# Fitting a minibinder to a bacterial beta flower protein

A binder for this site has to satisfy several kinds of chemistry at once. Lysines and an arginine lie alongside aromatic and aliphatic side chains, while loops expose backbone groups that would otherwise bond to water. Covering such a surface means burying its oily parts without stranding its polar ones.

The target is a bacterial 4-fold beta flower domain-containing protein, possibly just one domain of it, and the binder is a 90-residue minibinder. All structures and outcomes here are model predictions, so experiments could tell a different story.

Target sequence: MEETTFYNNRGKPVAYTQDETYIYLFSGKPVGYFDQDSIFSFSGKHLGRYNNGWVRDNSGKCVFFTVNASGSGPAKPAKSAKPAKGAKSAKPAKGAKQARPARPANSLSWSSLSFEWFFNQ

Starting binder sequence: MSAREQAEELFREAFEELGGRLSFDLFDDRARARLRANGVELPEDEIATLVIAVFTDLSEQRIRERHREEGGGLSYEEFIARLEREHEAA

The two are predicted to dock like this:
């Protein structure tokens, strides 16, 4: 199992996953989970997708990048050093998942959604 | 009061200075400037974690407060979508 760090459009590391299943902010707050290449909130809302090292919103615009980001996407900024991980809070119960929307085309643009908007959709 | 607790208070003040703007990058800059101005010493990796923690908590509180005050009959999700559009238009 490898840790994956999610960096915003300024190269700041904001979130991570250690099990390719649950996503935590570096504060320790659980904010969502993967199901296949889709990302869901714990209330079951479809937030976006993770492919080729890019997290994209439901319009196909990039929200985060990882060290493995490849293919279509905006220019990646320099990465800041990873934060210390805060103590993890308990995960909420999963609500009923939204149906997956149609997969959008991959955009070369950054999303207007920052991490606080993306995870609170 | 520990350095961490001092930093948390300074970061709350930095958040209030945003005047309702919800920008992580602006907050990060302001929060760190307040640490420097007040001589609060913390390791960089702790600063980065705390900035995320404080911004997350306060932005969620602000969005929920605004939903209560301004949201009318919108669901929380509809209200978030409206704020998103307002942020983009700025």
């Amino acid at each position: 199992m490898e840790e994956t760090t999610f960096y915003n459009n300024r190269g700041k590391p904001v979130a991570y996953t250690q099990d390719e299943t649950y996503i935590y902010l570096f504060s320790g707050k659980p904010v969502g989970y993967f199901d296949q290449d889709s990302i869901f909130s714990f209330s079951g809302k479809h937030l976006g997708r993770y492919n080729n090292g890019w997290v994209r919103d439901n319009s196909g615009k990039c929200v985060f990048f990882t060290v493995n980001a490849s293919g279509s996407g905006p220019a990646k900024p320099a990465k800041s050093a990873k934060p210390a991980k805060g103590a993890k809070s308990a995960k909420p119960a999963k609500g009923a998942k939204q149906a997956r929307p149609a997969r959008p085309a991959n955009s070369l643009s950054w999303s207007s959604l920052s991490f606080e908007w993306f995870f609170n959709q | 009061m520990s350095a961490r607790e001092q930093a948390e208070e300074l970061f709350r003040e930095a958040f209030e200075e945003l005047g309702g703007r919800l920008s992580f990058d602006l907050f990060d800059d302001r929060a760190r400037a307040r640490l420097r101005a007040n001589g609060v010493e913390l390791p960089e990796d702790e600063i980065a974690t705390l900035v995320i923690a404080v911004f997350t908590d306060l932005s969620e509180q602000r969005i929920r407060e605004r939903h209560r005050e301004e949201g009318g009959g919108l669901s929380y999700e509809e209200f978030i979508a409206r704020l998103e559009r307002e942020h983009e238009a700025a």

Each candidate is made from the best design so far and compared with it.

## Helix 2 and the target's K12

The first candidate combines F to Y at position 24, T to G at position 56 and I to L at position 80. It ranks far lower than the starting design and is set aside. Originally, the binder's F24 in helix 2 rests against the target's K12 and F115, T56 in helix 3 meets the target's L25, and I80 in helix 4 grazes the target's N120 and Q121.

The candidate cannot be placed reliably on the target, so its new contacts are unknown. Tyrosine adds a hydroxyl that may be hard to bury, and glycine tends to loosen a helix, but no single change can be blamed.

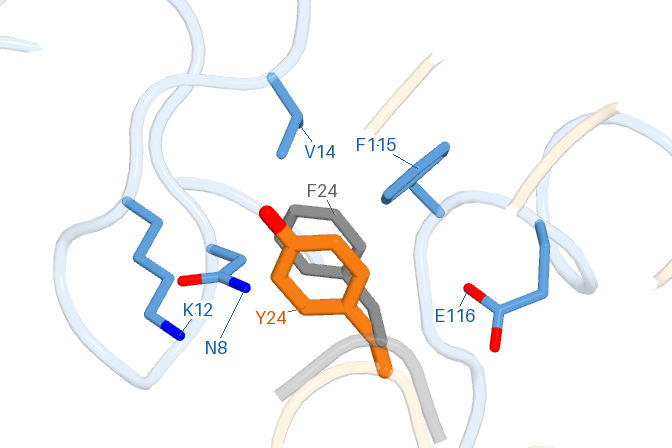
F to Y at position 24, overlaid on the earlier design's pose, with the old side chain in gray, the new one in orange and the target's N8, K12, V14, F115 and E116 in blue. These views use one predicted model apiece and draw its polar contacts as dashes; the text follows the consensus of the predictions, so the two can differ.

Changing D to E at position 28 is probably a predicted loss, and the aspartate stays. From helix 2, D28 forms a salt bridge with the target's K12, whereas the glutamate version has no dependable binding arrangement. Both side chains are negative, so the extra methylene may put the charge at a less useful distance.

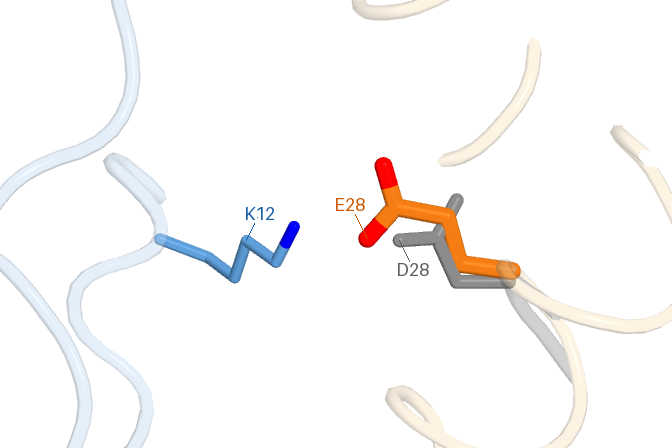
D to E at position 28, beside the target's K12.

## Helix 4 near the target's K45

With E to Q at position 77, the design is far superior by the score and becomes the best design so far. E77, in helix 4, only brushes the target's K45, and Q77 makes similarly faint contact with the target's S43, K45 and Q121. Elsewhere, the binder's I52 comes to rest against the target's V14.

Glutamine keeps roughly the shape of glutamate without its charge. The local contacts do not explain why that helps so much, especially next to a lysine.

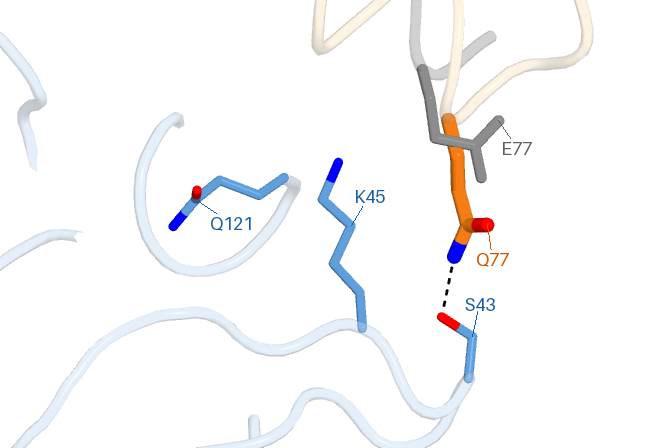
E to Q at position 77, with the target's S43, K45 and Q121.

## Along helix 3

Next comes D to V at position 45, a large predicted loss that is not kept. The binder's D45 lies against the target's loop residues P83 and A84, and its backbone hydrogen-bonds to the backbone of A84. V45 merely skims this loop, and the bond disappears. The binder's T56 and I63 also lose their contacts with the target's L25 and W117, although I52 and I80 gain contacts with the target's F26 and N120.

A backbone bond needs no particular side chain, but it does need precise geometry. Valine branches close to the backbone and may disturb how this end of the helix sits.

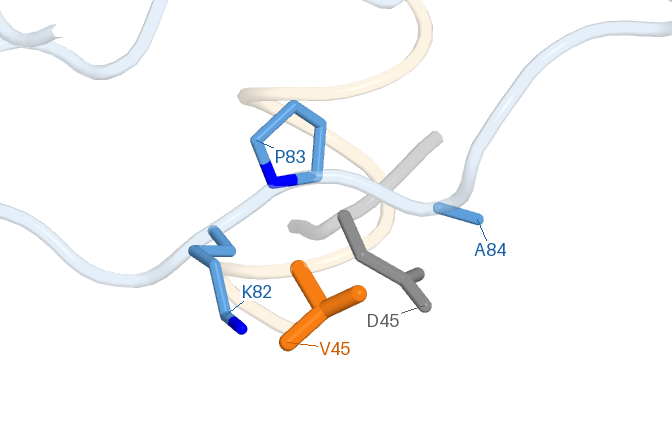
D to V at position 45, next to the target's K82, P83 and A84.

One helical turn along, T to L at position 49 is expected to give a much weaker binder, so threonine remains. T49 hydrogen-bonds to the backbone of the target's A84, and with leucine no trustworthy complex emerges. Leucine is bulkier and has no hydroxyl, so it plausibly both removes the bond and crowds the loop.

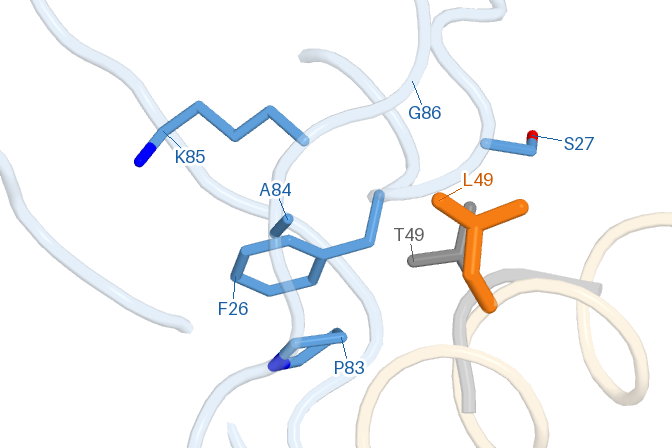
T to L at position 49, among the target's F26, S27 and P83 to G86.

The candidate with A to Q at position 53 ranks about level with the best design so far and is not carried forward. Alanine hardly reaches the target's S27, while the longer glutamine settles against it. Meanwhile the binder's F55 loses contact with the target's E116, and the binder's E60 comes close to that same negative residue. These effects may cancel.

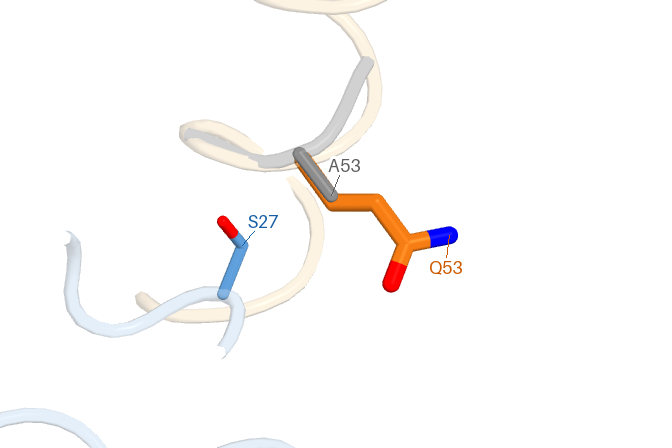
A to Q at position 53, beside the target's S27.

Changing S to F at position 59 brings a predicted gain, and F59 joins Q77 in the best design so far. The small serine only grazes the target's E116, but phenylalanine lies against both E116 and W117 in a target helix. The binder's I80 also shifts its contact from the target's Q121 to N120, while the binder's L22 and I63 lose their hold on W117.

A broad ring can cover both a tryptophan and the carbon stem of a glutamate. That added burial probably outweighs the contacts given up.

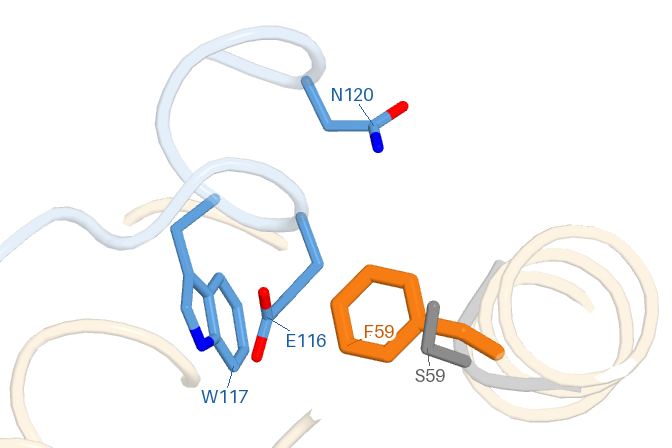
S to F at position 59, with the target's E116, W117 and N120.

## Acidic side chains across the binding face

Back in helix 2, D to W at position 28 is inferior by the score and is dropped. Tryptophan still leans on the target's K12 but cannot replace the salt bridge, and the binder's I52 loses contact with the target's V14. Together with the probable loss for glutamate, this suggests that the position favors a side chain that is both short and negative.

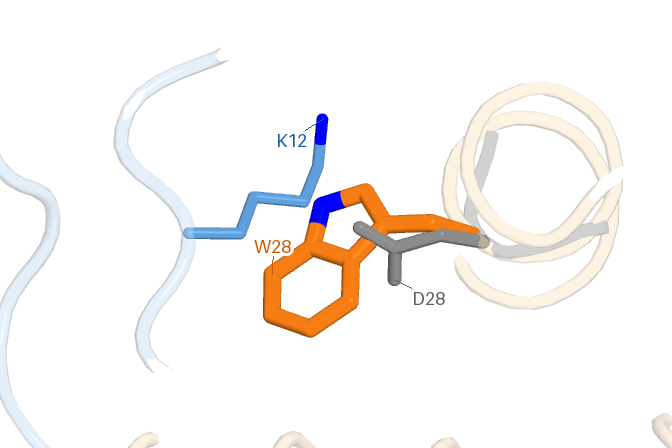
D to W at position 28, beside the target's K12.

Another candidate carries D to S at position 45, T to S at position 56 and E to Q at position 84. Its rank is essentially unchanged, and none of the changes is kept. S45 preserves the fit against the target's P83 and A84, including the backbone bond. S56 retains only a light touch on the target's L25. In helix 4, Q84 still meets the target's L113 but trades W117 for Q121.

Unless the other changes mask a loss, position 45 does not need a charge. The comparison with valine suggests that holding the backbone in place matters more.

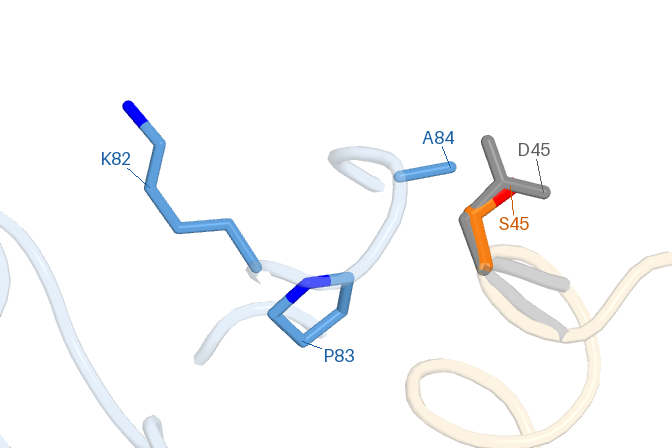
D to S at position 45, next to the target's K82, P83 and A84.

## Helix 4 and the target's N120

Changing Y to R at position 76 makes no clear predicted difference, so the best design so far stands. Tyrosine scarcely contacts the target's N120, whereas arginine hydrogen-bonds to it, and the binder's Q77 settles against the target's K45. A hydrogen bond at an interface often just replaces one to water, which may be why this one adds so little.

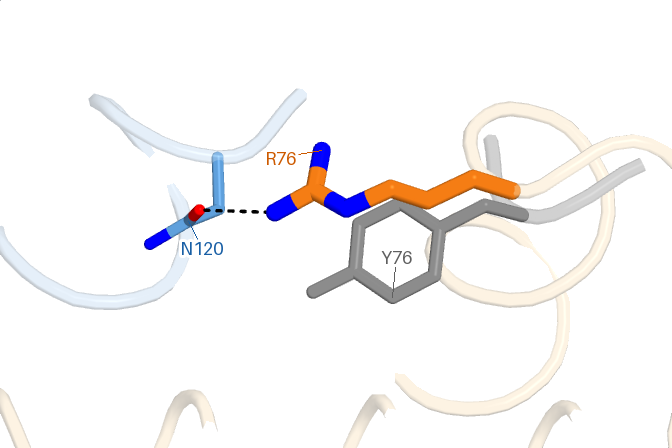
Y to R at position 76, with the target's N120.

A turn further along, I to V at position 80 is about equal by the score and is not adopted here. Both side chains sit against the target's N120. Valine is a carbon smaller but similarly branched and nonpolar, so it apparently does the same job.

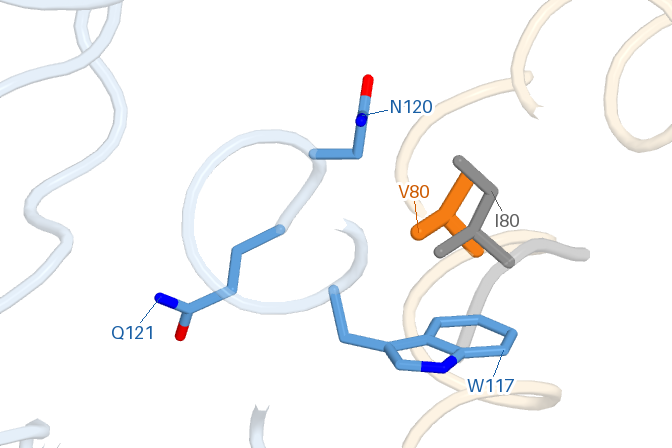
I to V at position 80, near the target's W117, N120 and Q121.

## Helices 2 and 4 together

Combining F to I at position 24, D to G at position 25 and I to R at position 80 produces a large predicted loss, and the candidate is discarded. Beforehand, F24 contacts the target's F115 and makes a backbone hydrogen bond with its E116. D25 hydrogen-bonds to the target's N8, lies along its R10 and forms a salt bridge with its K12, while I80 meets the target's N120.

Afterward, the binder's placement is uncertain. Losing an aromatic ring, losing a well-connected carboxylate or adding a long positive side chain could each hurt, and their shares cannot be separated.

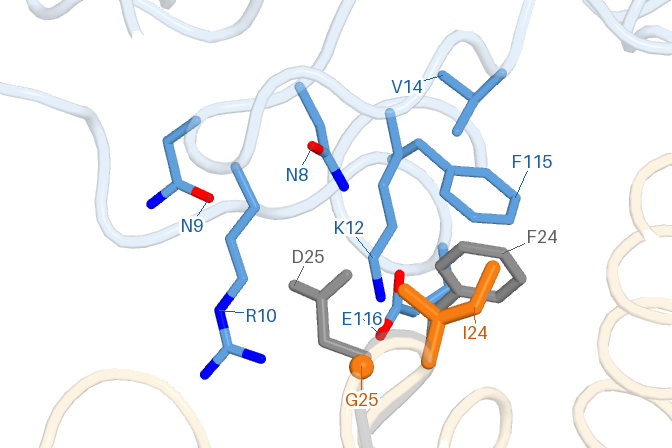
F to I at position 24 and D to G at position 25, overlaid on the earlier design's pose, with target residues including N8, R10, K12, F115 and E116.

The candidate with D to M at position 28, Y to D at position 76 and E to R at position 88 ranks far lower and is left behind. In the best design so far, D28 pairs with the target's K12, Y76 brushes its N120, and E88 lies against and hydrogen-bonds to its S112. No reliable complex is predicted for the candidate. Losing the salt bridge fits the other results at position 28, but either of the charge changes in helix 4 could contribute.

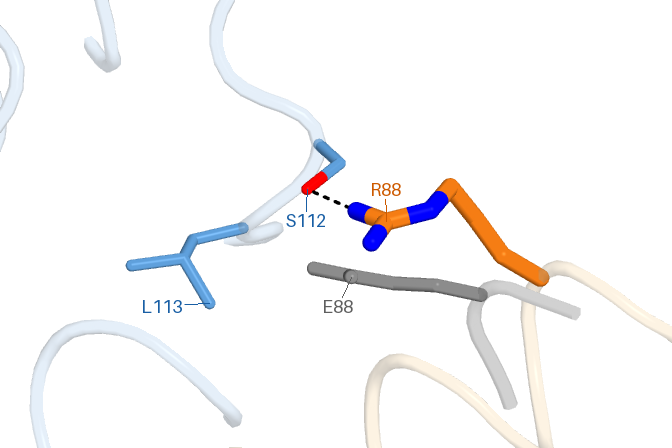
E to R at position 88, beside the target's S112 and L113.

## Around the target's E116 and W117

In the loop before helix 2, S to D at position 23 is predicted to be neutral and is not retained. Serine makes marginal contact with the target's E116, and aspartate puts a negative charge near that negative side chain. Water or loop flexibility may soften the repulsion.

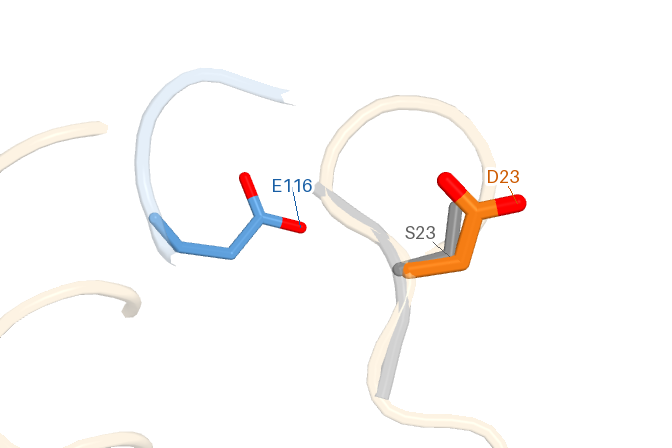
S to D at position 23, near the target's E116.

With F to P at position 55, the design is expected to be a far weaker binder, and phenylalanine stays. F55 rests against the target's E116, while the proline version cannot be positioned with confidence. Proline removes the aromatic surface and lacks the backbone NH that a helix relies on, so it may distort helix 3, which carries much of the interface.

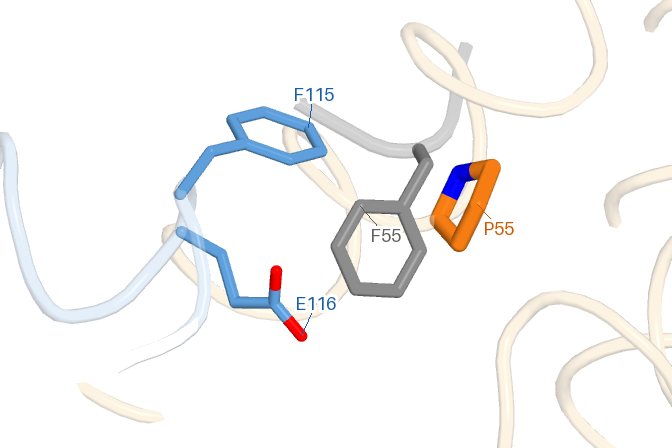
F to P at position 55, overlaid on the earlier design's pose, with the target's F115 and E116.

In helix 4, a candidate joins Y to R at position 76, I to V at position 80 and E to Y at position 84. It ranks higher, and all three changes enter the best design so far. R76, like the tyrosine before it, only grazes the target's N120, and position 80 shifts its contact from N120 to the target's W117. Y84 keeps the glutamate's contacts with the target's L113 and W117 and also lies against S112. It adds hydrogen bonds to S112 and to the backbone of S112 and L113.

Tyrosine seems suited to this mixed patch, offering a ring to the nonpolar side chains and a hydroxyl to the loop. Since the other two changes are each neutral alone, Y84 is the likeliest source of the gain. It is never tried alone, however, and may depend on its neighbors.

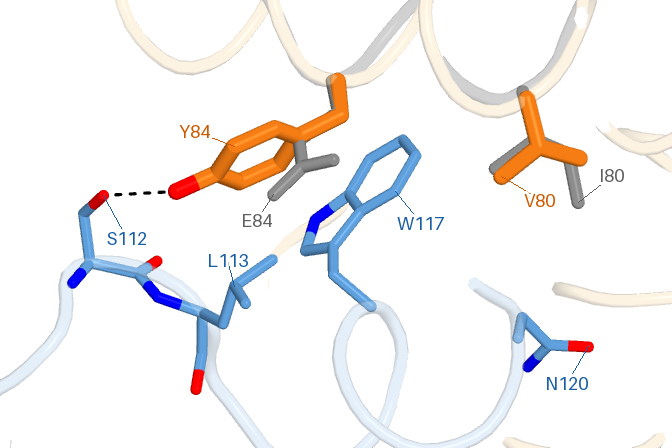
E to Y at position 84 and I to V at position 80, with the target's S112, L113, W117 and N120.

Changing H to Y at position 87, also in helix 4, leaves the ranking about where it is, and histidine is kept. Either ring lies against the target's W117, so the larger one appears to add nothing useful.

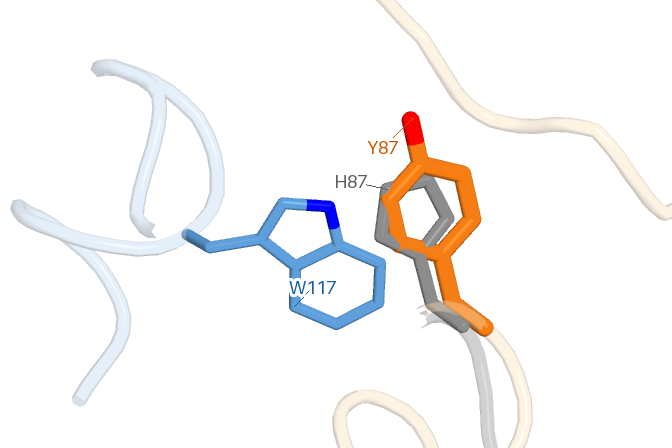
H to Y at position 87, beside the target's W117.

## The whole interface

The best design overall carries S to F at position 59, Y to R at position 76, E to Q at position 77, I to V at position 80 and E to Y at position 84. It ranks far higher than the start, and its interface is predicted with confidence.

Final binder sequence: MSAREQAEELFREAFEELGGRLSFDLFDDRARARLRANGVELPEDEIATLVIAVFTDLFEQRIRERHREEGGGLSRQEFVARLYREHEAA

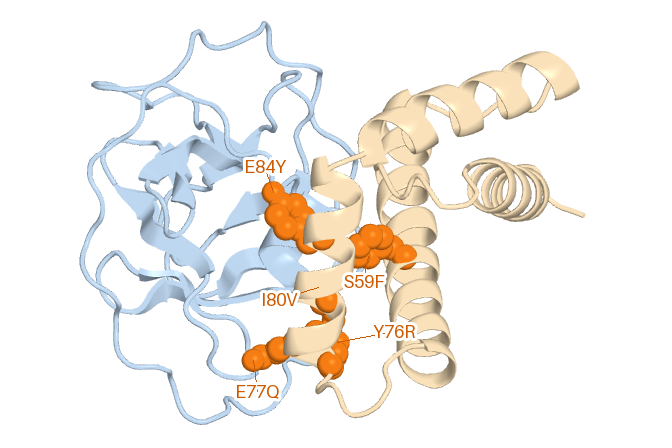
The whole final complex, with the target in pale blue, the binder in pale orange and the side chains that differ from the start as orange spheres.

The predictions favor a binder that covers the target's F115, E116 and W117 with aromatic and nonpolar side chains. The binder's F24, F55 and F59 supply rings, and I63, V80, L83 and H87 gather around W117. Tyrosine at binder position 84 links this patch to the target's S112 and L113. At position 77, glutamine is strongly favored over glutamate, for reasons the contacts leave open.

The target's positive residues are met by acids: binder D25 with R10 and K12, D28 with K12, and E60 with K29. The target's loop at P83 and A84 appears to want a small polar residue at binder position 45 and a hydrogen-bonding threonine at 49, while the binder's I52 and T56 cover the target's strand residues V14 and L25.

Binder positions 23, 53, 76 and 87 each tolerate the single change tried, and position 80 accepts isoleucine or valine. The predictions argue against valine at 45, leucine at 49, proline at 55 and replacing the aspartate at 28. Glycine in the contacting helices also deserves caution, although it appears only alongside other changes.